Side-chain swaps in an antibody Fv against holo-[acyl-carrier-protein] synthase

The target is holo-[acyl-carrier-protein] synthase from the Terrabacteria group: MIIGVGVDIVEITRIAKILAGRGDKFLQRIFTGKELEVMPLKPATVAGRFAAKEAVVKALGVGIGLISWQEIEIIKDKLGKPKVKLTGKALKRAKVLGIAKIHLSISHSKTQAVAYVIGEG

The starting Fv, numbered sequentially along each chain, is: VH: EVQLVQSGAEVKKPGESLKISCKGSGYTFTDSDIGWVRQMPGKGLEWMGDILIEISLITYSEKFKVQVTISADKSISTAYLQWSSLKASDTAMYYCARDYYVPGDLLSGGLGYWGQGTLVTVSS VL: DIVMTQTPLSLSVTPGQPASISCRSSQSLLNKKFNKNLHWYLQKPGQSPQLLIYKISNRFSGVPDRFSGSGSGTDFTLKISRVEAEDVGVYYCSQGLRTPPTFGQGTKVEIK

A model of the two together, with the target as the first chain:
């Protein structure tokens, strides 16, 4: 059963501007240390991962004020596919909603990154 | 020249609401962030939170997370700090500040630009 | 949270003499991507804080060369080679590596 859906679109140039002038704040606030250890800091990649976190927030139906960005990790499985790992209050929210599995897809063009999330019970 | 100009001193009673402002000039407002720092009388500096204007990314210190609201109005280059219900313990000086970045450097060089401060006095 | 501890908390200096302020972080500020996230501020009496030294050792615009910073890991030092009357105020160290950014307690510098 589909319990929640989230989609987000991020302009890659906006991420590029942030990375050029205030990237440390953005990166350290949005991403975990584990994510930053392995993530290329290319604007398109960062935009896609940020869009993925936004899409998860939308699928959970809560504002980021109740959960932290770092409670939503975008990691790769052994096949290199992006997957969502929830911790803390984000995980508790998913359990309250009855979400057992989160599906994620990320794509980007030259100018935009898109992430799509389905929360399945 | 980068300038941050804050709204004037406020004298309030407990339970009243308040919204103070910080207007940025001399730079493209959306290309930066605005942070808020509290200084209680005779005490040190405490970071309250900030807003990355371009994407409206707001981050709070846990201490202040439910006590205040941070926002901005891009059309008038102004950031805000707001209380819905003031307490006497909110009596303090409040500064807005903007990070310094060397061109091409990813890392902040700290809070390079500060407003003049807004003194908030809350007493019955 | 990373706790920043300054010593001394108060310092009384004869004009023209050197002064030194220590700052210690509760966690190492070494980081592969975000290194040197230690800064110093001066708050003169009745004024807003001002950035003095950024990224451990770099003087901010307009800061006299009598101010210098050094250190690594958990231990950092601000030095004033010859204290002048205008250097009076409270000095703060700060880390920006981890949210929330945190400040030391402050060191009040006074003239004897």
């Amino acid at each position: 059963m589909i319990i929640g859906v989230g989609v987000d679109i991020v302009e890659i140039t906006r991420i590029a501007k942030i990375l050029a002038g205030r990237g440390d704040k953005f990166l350290q606030r949005i991403f975990t240390g584990k994510e930053l250890e392995v993530m290329p800091l290319k604007p398109a990649t960062v935009a896609g991962r940020f869009a993925a976190k936004e899409a998860v927030v939308k699928a959970l139906g809560v504002g980021i004020g109740l959960i932290s960005w770092q409670e939503i990790e975008i990691i790769k499985d052994k096949l290199g596919k992006p997957k969502v790992k929830l911790t803390g209050k984000a995980l508790k929210r998913a359990k309250v909603l009855g979400i057992a599995k989160i599906h994620l897809s990320i794509s980007h063009s030259k100018t935009q990154a898109v992430a799509y999330v389905i929360g399945e019970g | 020249e980068v300038q941050l100009v804050q709204s004037g001193a406020e004298v309030k009673k407990p339970g009243e609401s308040l919204k103070i402002s910080c207007k940025g000039s001399g730079y493209t407002f959306t290309d930066s962030d605005i942070g808020w720092v509290r200084q209680m009388p005779g005490k040190g500096l405490e970071w309250m939170g900030d807003i990355l204007i371009e994407i409206s990314l707001i981050t709070y210190s846990e201490k202040f997370k439910v006590q205040v609201t941070i926002s901005a109005d891009k059309s008038i280059s102004t950031a805000y700090l707001q209380w819905s219900s003031l307490k006497a313990s909110d009596t303090a000086m409040y500064y807005c500040a903007r990070d310094y970045y060397v061109p091409g450097d990813l890392l902040s060089g700290g809070l390079g630009y500060w407003g003049q401060g807004t003194l908030v006095t809350v007493s019955s | 949270d990373i706790v920043m501890t300054q010593t001394p908390l108060s310092l009384s200096v004869t004009p023209g003499q050197p002064a030194s302020i220590s700052c210690r972080s509760s966690q190492s500020l070494l980081n592969k991507k975000f290194n040197k996230n230690l800064h110093w501020y001066l708050q003169k009496p009745g004024q807003s804080p001002q950035l003095l030294i950024y990224k451990i050792s770099n003087r901010f615009s307009g800061v006299p060369d009598r101010f210098s910073g050094s250190g690594s890991g958990t231990d950092f030092t601000l030095k004033i080679s010859r204290v002048e009357a205008e250097d009076v105020g409270v000095y703060y160290c700060s880390q920006g590596l981890r949210t929330p950014p945190t400040f030391g307690q402050g060191t009040k510098v006074e003239i004897k």

The structures and binding effects described here may be plausible, but all are computed rather than measured.

VL Leu97, in CDR-L3, only grazes target Gln28. What happens on swapping Leu97 to Val? The variant is predicted to bind about as tightly as the starting design. Its backbone at this position hydrogen bonds to target Gln28, and hydrogen bonds to target Asp24 are redistributed, so the length of this side chain seems to matter little. The starting design remains the parent sequence, the best so far, on which the next trial is built.

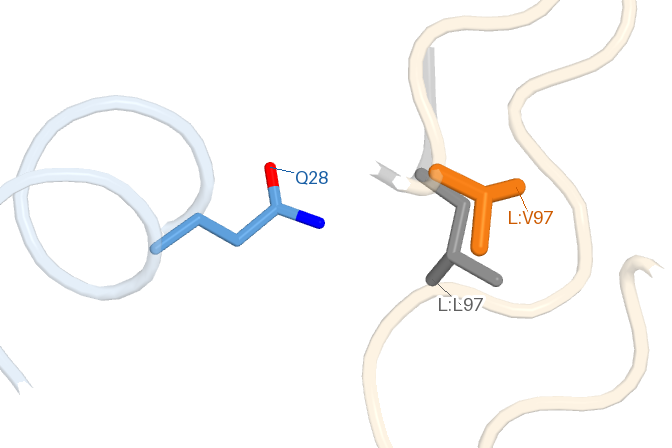
VL Leu97 to Val beside target Gln28, with the old side chain gray, the new one orange and the target blue. Dashes in these pictures mark polar contacts in a single prediction; the text goes by what most predictions agree on, which may be fewer bonds.

VL Gly96, also in CDR-L3, likewise just brushes target Gln28. What does swapping Gly96 to Asp do? This design is predicted to bind more weakly. Its position on the target is too uncertain for contacts to explain why, though the loop may need glycine's small size or flexibility.

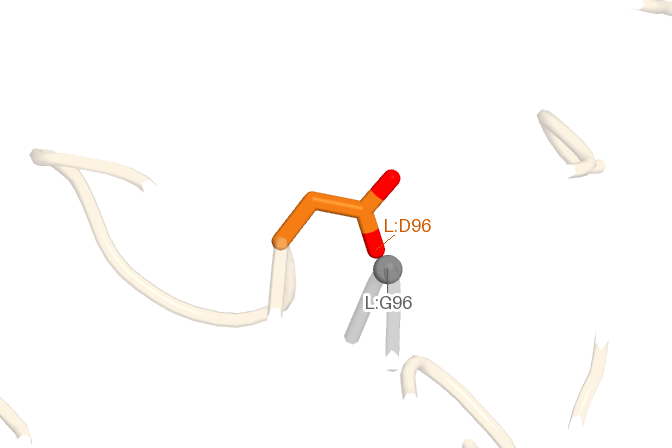
VL Gly96 to Asp, with no target residue near enough to be drawn.

VL Thr99, in CDR-L3, lies against target Arg29 and hydrogen bonds to it. How does swapping Thr99 to Leu affect binding? The Fv is predicted to bind more tightly, and it becomes the parent sequence. Leucine gives up the hydrogen bond but still rests against target Arg29. Arginine has a hydrocarbon stem beneath its charged tip, and a larger nonpolar neighbour probably covers it better.

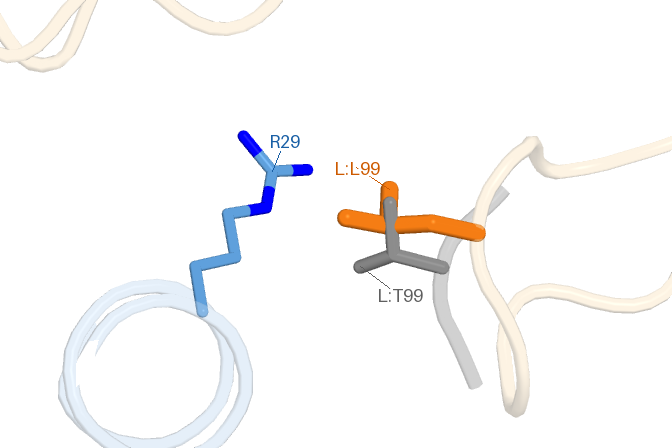
VL Thr99 to Leu beside target Arg29.

VH Tyr101, in CDR-H3, touches target Gly21, Arg22 and Asp24 and hydrogen bonds to the last. What follows from swapping Tyr101 to Glu? Predicted binding is essentially unchanged, so the parent sequence keeps tyrosine. Glutamate stays against target Gly21 and Arg22 and forms a salt bridge with the arginine, but no longer reaches target Asp24. The gain and the loss appear to cancel.

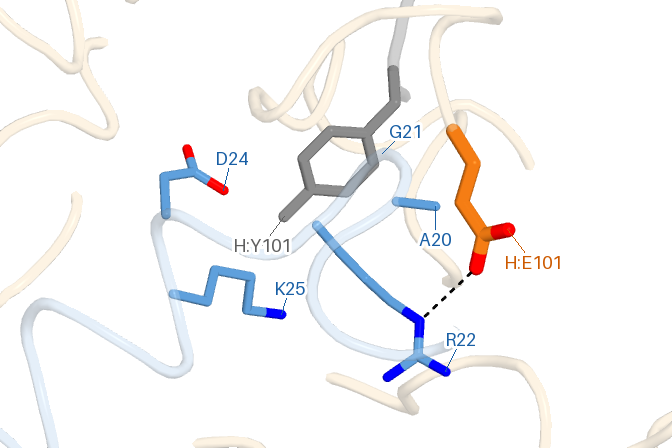
VH Tyr101 to Glu with target Gly21, Arg22, Asp24 and their neighbours.

VH Ile55, in CDR-H2, nestles against target Arg14, Ile18 and Phe26. How does the design fare with Ile55 swapped to Gly? It is predicted to bind much more weakly, and the swap is dropped. No reliable model of the complex emerges. Removing the side chain presumably leaves a largely hydrophobic patch uncovered, and glycine may also loosen the loop.

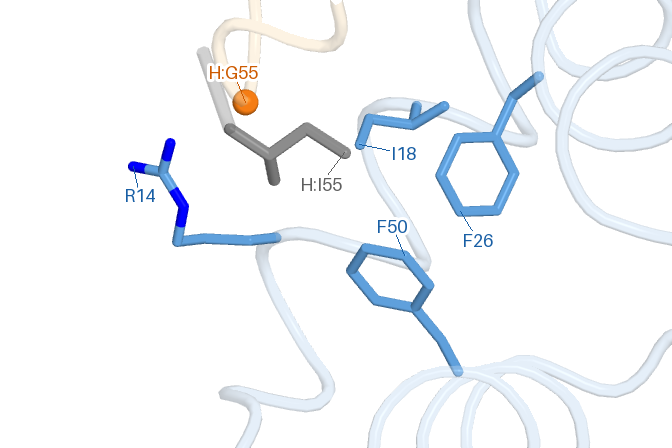
VH Ile55 to Gly with target Arg14, Ile18, Phe26 and Phe50.

VH Leu57, further along CDR-H2, rests on target Phe26 and Ile30. What is the effect of swapping Leu57 to Asp? Far weaker binding is predicted, so leucine stays. The Fv cannot be placed with confidence, but a likely cause is the cost of stripping water from a carboxylate to set it against nonpolar side chains.

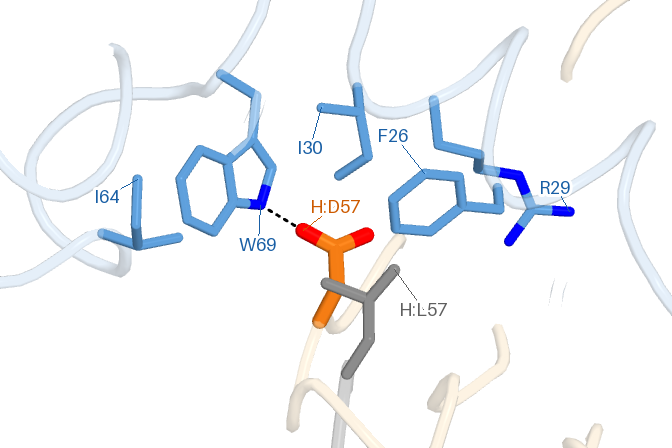
VH Leu57 to Asp with target Phe26, Arg29, Ile30, Ile64 and Trp69.

VH Asp99, in CDR-H3, sits against target Lys25 and forms a salt bridge with it. What comes of swapping Asp99 to Arg? The variant is predicted to bind much more weakly and is set aside. Its binding geometry is uncertain, but reversing the charge would replace attraction to the lysine with repulsion, and the much longer side chain may not fit.

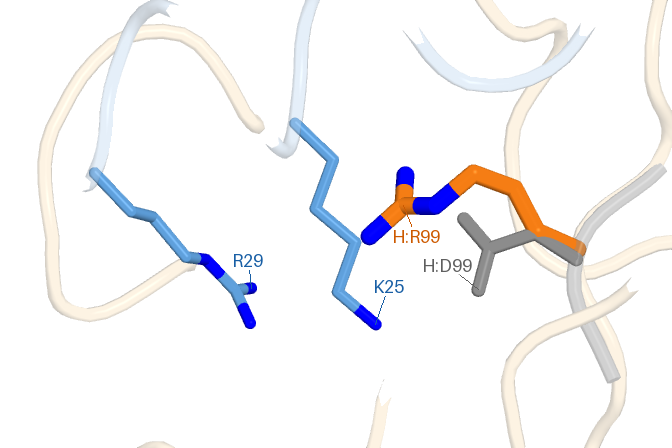
VH Asp99 to Arg with target Lys25 and Arg29.

VH Ser108, in CDR-H3, makes a backbone hydrogen bond to target Asp24. How does swapping Ser108 to Arg turn out? The result is predicted to bind more weakly than the parent sequence. Arginine keeps the backbone bond and adds a salt bridge to target Asp24, but it also presses its positive charge close to target Lys25. Meanwhile VH Tyr101 loses its hold on target Asp24. The repulsion and the lost contact probably outweigh the new bridge.

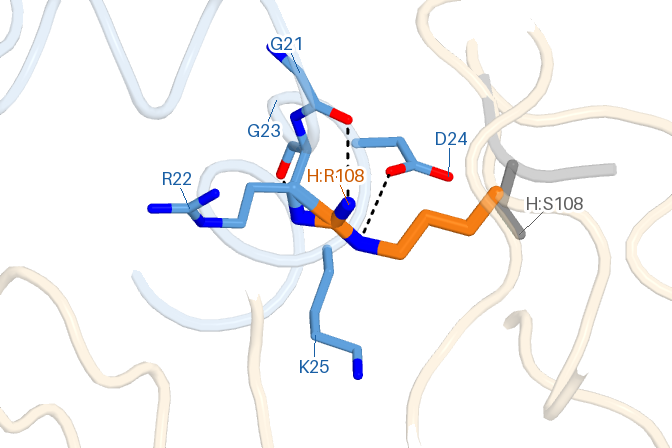
VH Ser108 to Arg with target residues Gly21 through Lys25.

VL Asn37, in CDR-L1, has no lasting contact with the target. What happens when Asn37 is swapped to Leu? This trial gives a design predicted to bind more tightly, which becomes the parent sequence and carries VL Leu99 with it. The new leucine has no lasting target contact either, so contacts do not explain the gain. It might help support the surrounding loops.

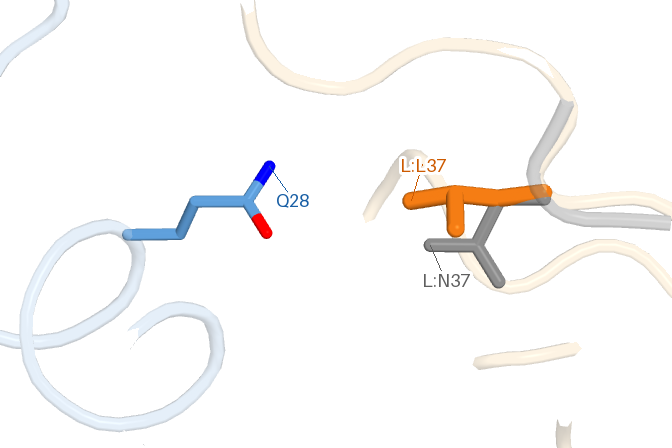
VL Asn37 to Leu with target Gln28.

VH Ser32, in CDR-H1, hydrogen bonds to target Arg22. What does swapping Ser32 to Arg bring? The Fv is predicted to bind more weakly, and serine is retained. The hydrogen bond gives way to a close approach between positive charges, which is the likely penalty. Although some contacts form elsewhere, VH Asp31 loses its salt bridge to target Lys17 and VH Leu52 comes off target Arg22.

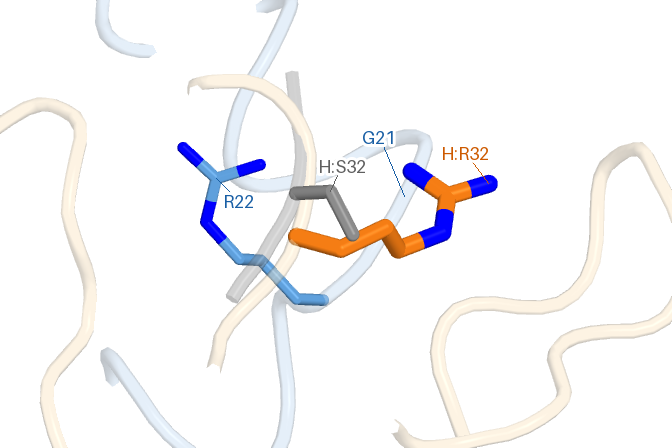
VH Ser32 to Arg with target Gly21 and Arg22.

VH Leu107, in CDR-H3, leans on target Asp24. How does binding respond to swapping Leu107 to Ile? The prediction is that it binds much more weakly, so the parent sequence stands. Isoleucine only skims target Asp24, and the adjacent VH Leu106 leaves target Gly23 and Asp24 and meets target Ala20. Isoleucine has the same atoms as leucine but branches nearer the backbone, which may be enough to shift this stretch of loop.

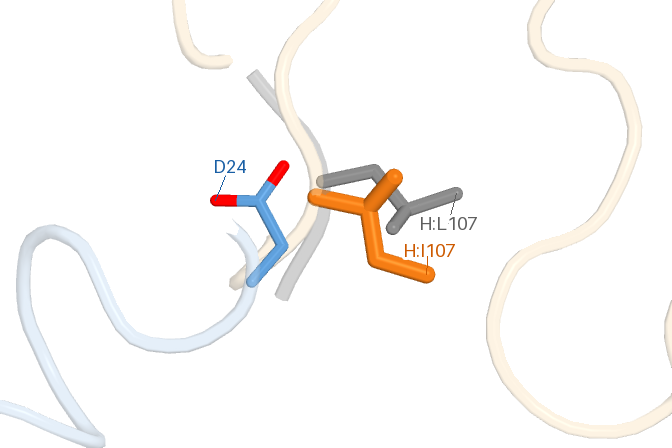
VH Leu107 to Ile beside target Asp24.

In the current parent sequence, VH Leu57 of CDR-H2 touches target Ile30. What does swapping Leu57 to Asp do in this background? Once again the design is predicted to bind much more weakly. This time aspartate is modelled hydrogen bonding to target Trp69, but the contact with target Ile30 is gone. VH Leu52 also parts from target Arg22 and Phe26, and VH Ile55 from target Ile18. A hydrogen bond apparently cannot repay the disruption of this hydrophobic cluster.

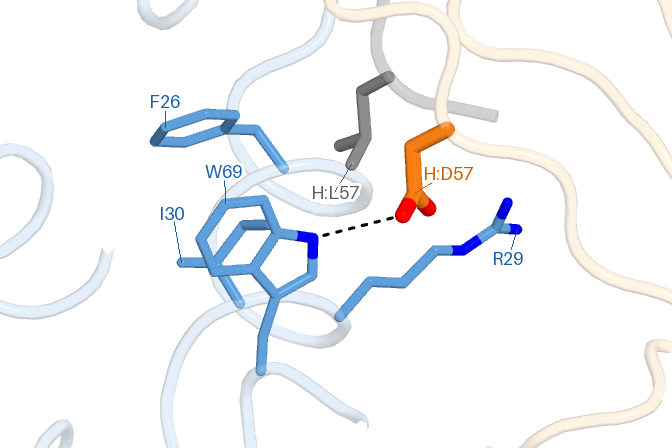
VH Leu57 to Asp with target Phe26, Arg29, Ile30 and Trp69.

VL Phe34, in CDR-L1, lies across target Asp24, Gln28 and Leu36. What results from swapping Phe34 to Asn? Predicted binding is far weaker, and phenylalanine stays. Asparagine hydrogen bonds to target Gln28 but does not cover the surface the ring did, and both VH Tyr101 and the VH Leu106 backbone lose hydrogen bonds to target Asp24. The ring probably supplies broad contact and helps seat CDR-H3 as well.

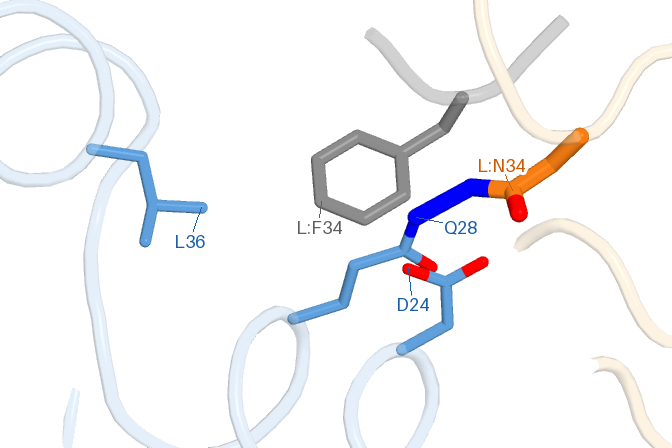
VL Phe34 to Asn with target Asp24, Gln28 and Leu36.

VH Glu54, in CDR-H2, forms a salt bridge with target Arg14. Where does swapping Glu54 to Leu leave the design? It is predicted to bind more weakly, so the swap is not kept. Leucine finds a nonpolar contact with target Ile18, but this seems to be worth less than the charge pairing it replaces.

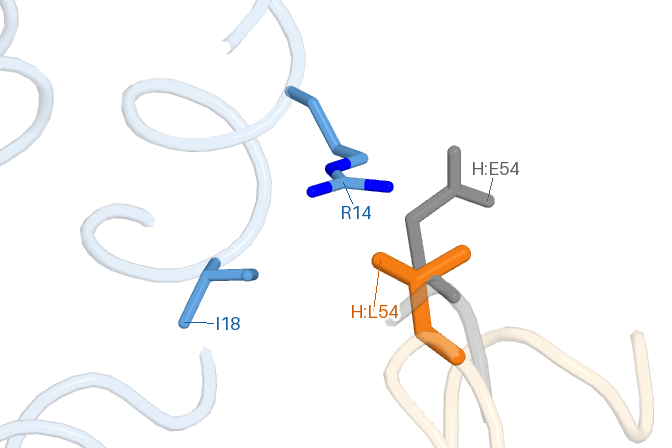
VH Glu54 to Leu with target Arg14 and Ile18.

VL Lys33, in CDR-L1, hydrogen bonds to the backbone of target Leu36. What follows when Lys33 is swapped to Ile? The variant is predicted to bind more tightly and becomes the parent sequence. Isoleucine settles against target Leu36, a nonpolar pairing that may be worth more than a hydrogen bond from a flexible lysine. CDR-H3 adjusts too, and may contribute: VH Asp105 gains a backbone hydrogen bond with target Gly21 and VH Leu106 reaches target Leu19, while VH Tyr101 and Leu106 lose hydrogen bonds to target Asp24.

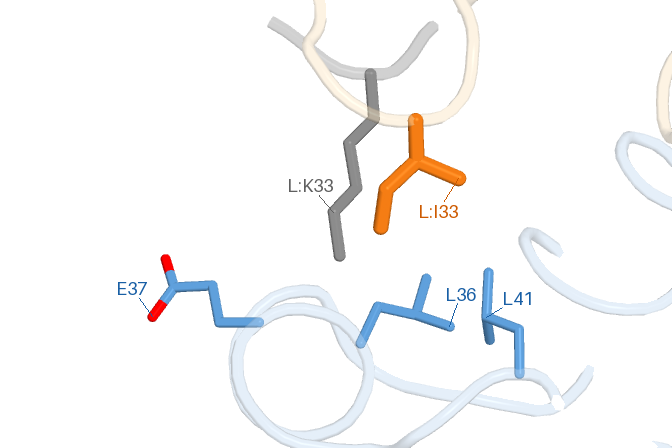
VL Lys33 to Ile with target Leu36, Glu37 and Leu41.

VL Pro101, in CDR-L3, makes no consistent contact with the target. What is the effect of swapping Pro101 to His? The design is predicted to bind about as tightly as the parent sequence, which is retained. Histidine makes only glancing contact with target Arg29, probably too little to matter.

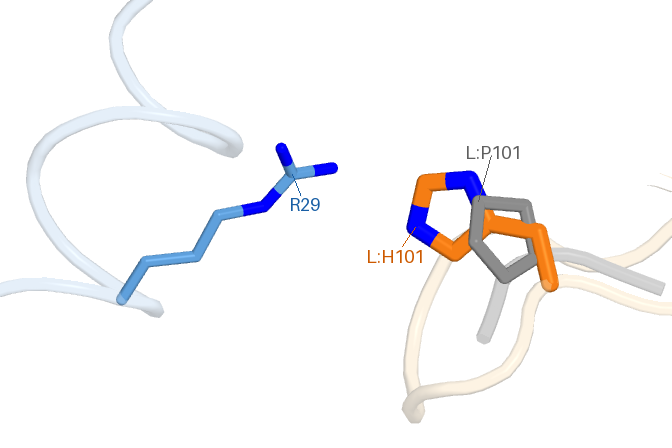
VL Pro101 to His beside target Arg29.

The best design overall carries three VL swaps, Thr99 to Leu, Asn37 to Leu and Lys33 to Ile. It is predicted to bind much more tightly than the starting design, and its interface is modelled with confidence.

Its sequence is: VH: EVQLVQSGAEVKKPGESLKISCKGSGYTFTDSDIGWVRQMPGKGLEWMGDILIEISLITYSEKFKVQVTISADKSISTAYLQWSSLKASDTAMYYCARDYYVPGDLLSGGLGYWGQGTLVTVSS VL: DIVMTQTPLSLSVTPGQPASISCRSSQSLLNKIFNKLLHWYLQKPGQSPQLLIYKISNRFSGVPDRFSGSGSGTDFTLKISRVEAEDVGVYYCSQGLRLPPTFGQGTKVEIK

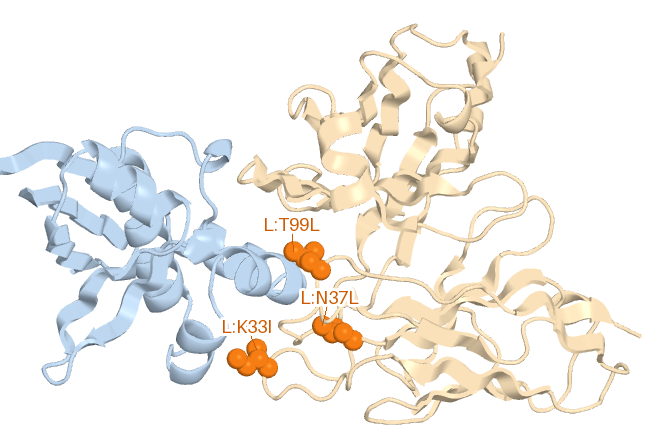
The whole final complex, with the target pale blue, the Fv pale orange and the side chains that differ from the start as orange spheres.

Against this target, the predictions favor acidic side chains facing the basic residues of a largely helical site. VH Asp33, Asp50 and Asp99 gather around target Lys25, with VH Asp50 also bridging to target Arg29, which VH Thr59 hydrogen bonds. VH Asp31 pairs with target Lys17, and VH Glu54 with target Arg14.

They also favor well-fitted nonpolar side chains around these charges. VH Leu52, Ile55 and Leu57 cover the patch formed by target Ile18, Phe26 and Ile30. VL Phe34 spans target Asp24, Leu27, Gln28 and Leu36, while VL Ile33 and Leu99 do better against target Leu36 and Arg29 than the polar residues they replace. CDR-H3 holds target Gly21 through Asp24 with backbone hydrogen bonds and the side chains of VH Leu106 and Leu107. Leucine is preferred to asparagine at VL position 37, for reasons the contacts do not show, and VH position 101 and VL positions 97 and 101 tolerate the swaps tried.

The predictions argue against placing arginine near target Arg22 or Lys25, putting aspartate at VH position 57 or VL position 96, shrinking VH Ile55 or VL Phe34, trading the VH Glu54 salt bridge for a nonpolar contact, and changing the branching of VH Leu107.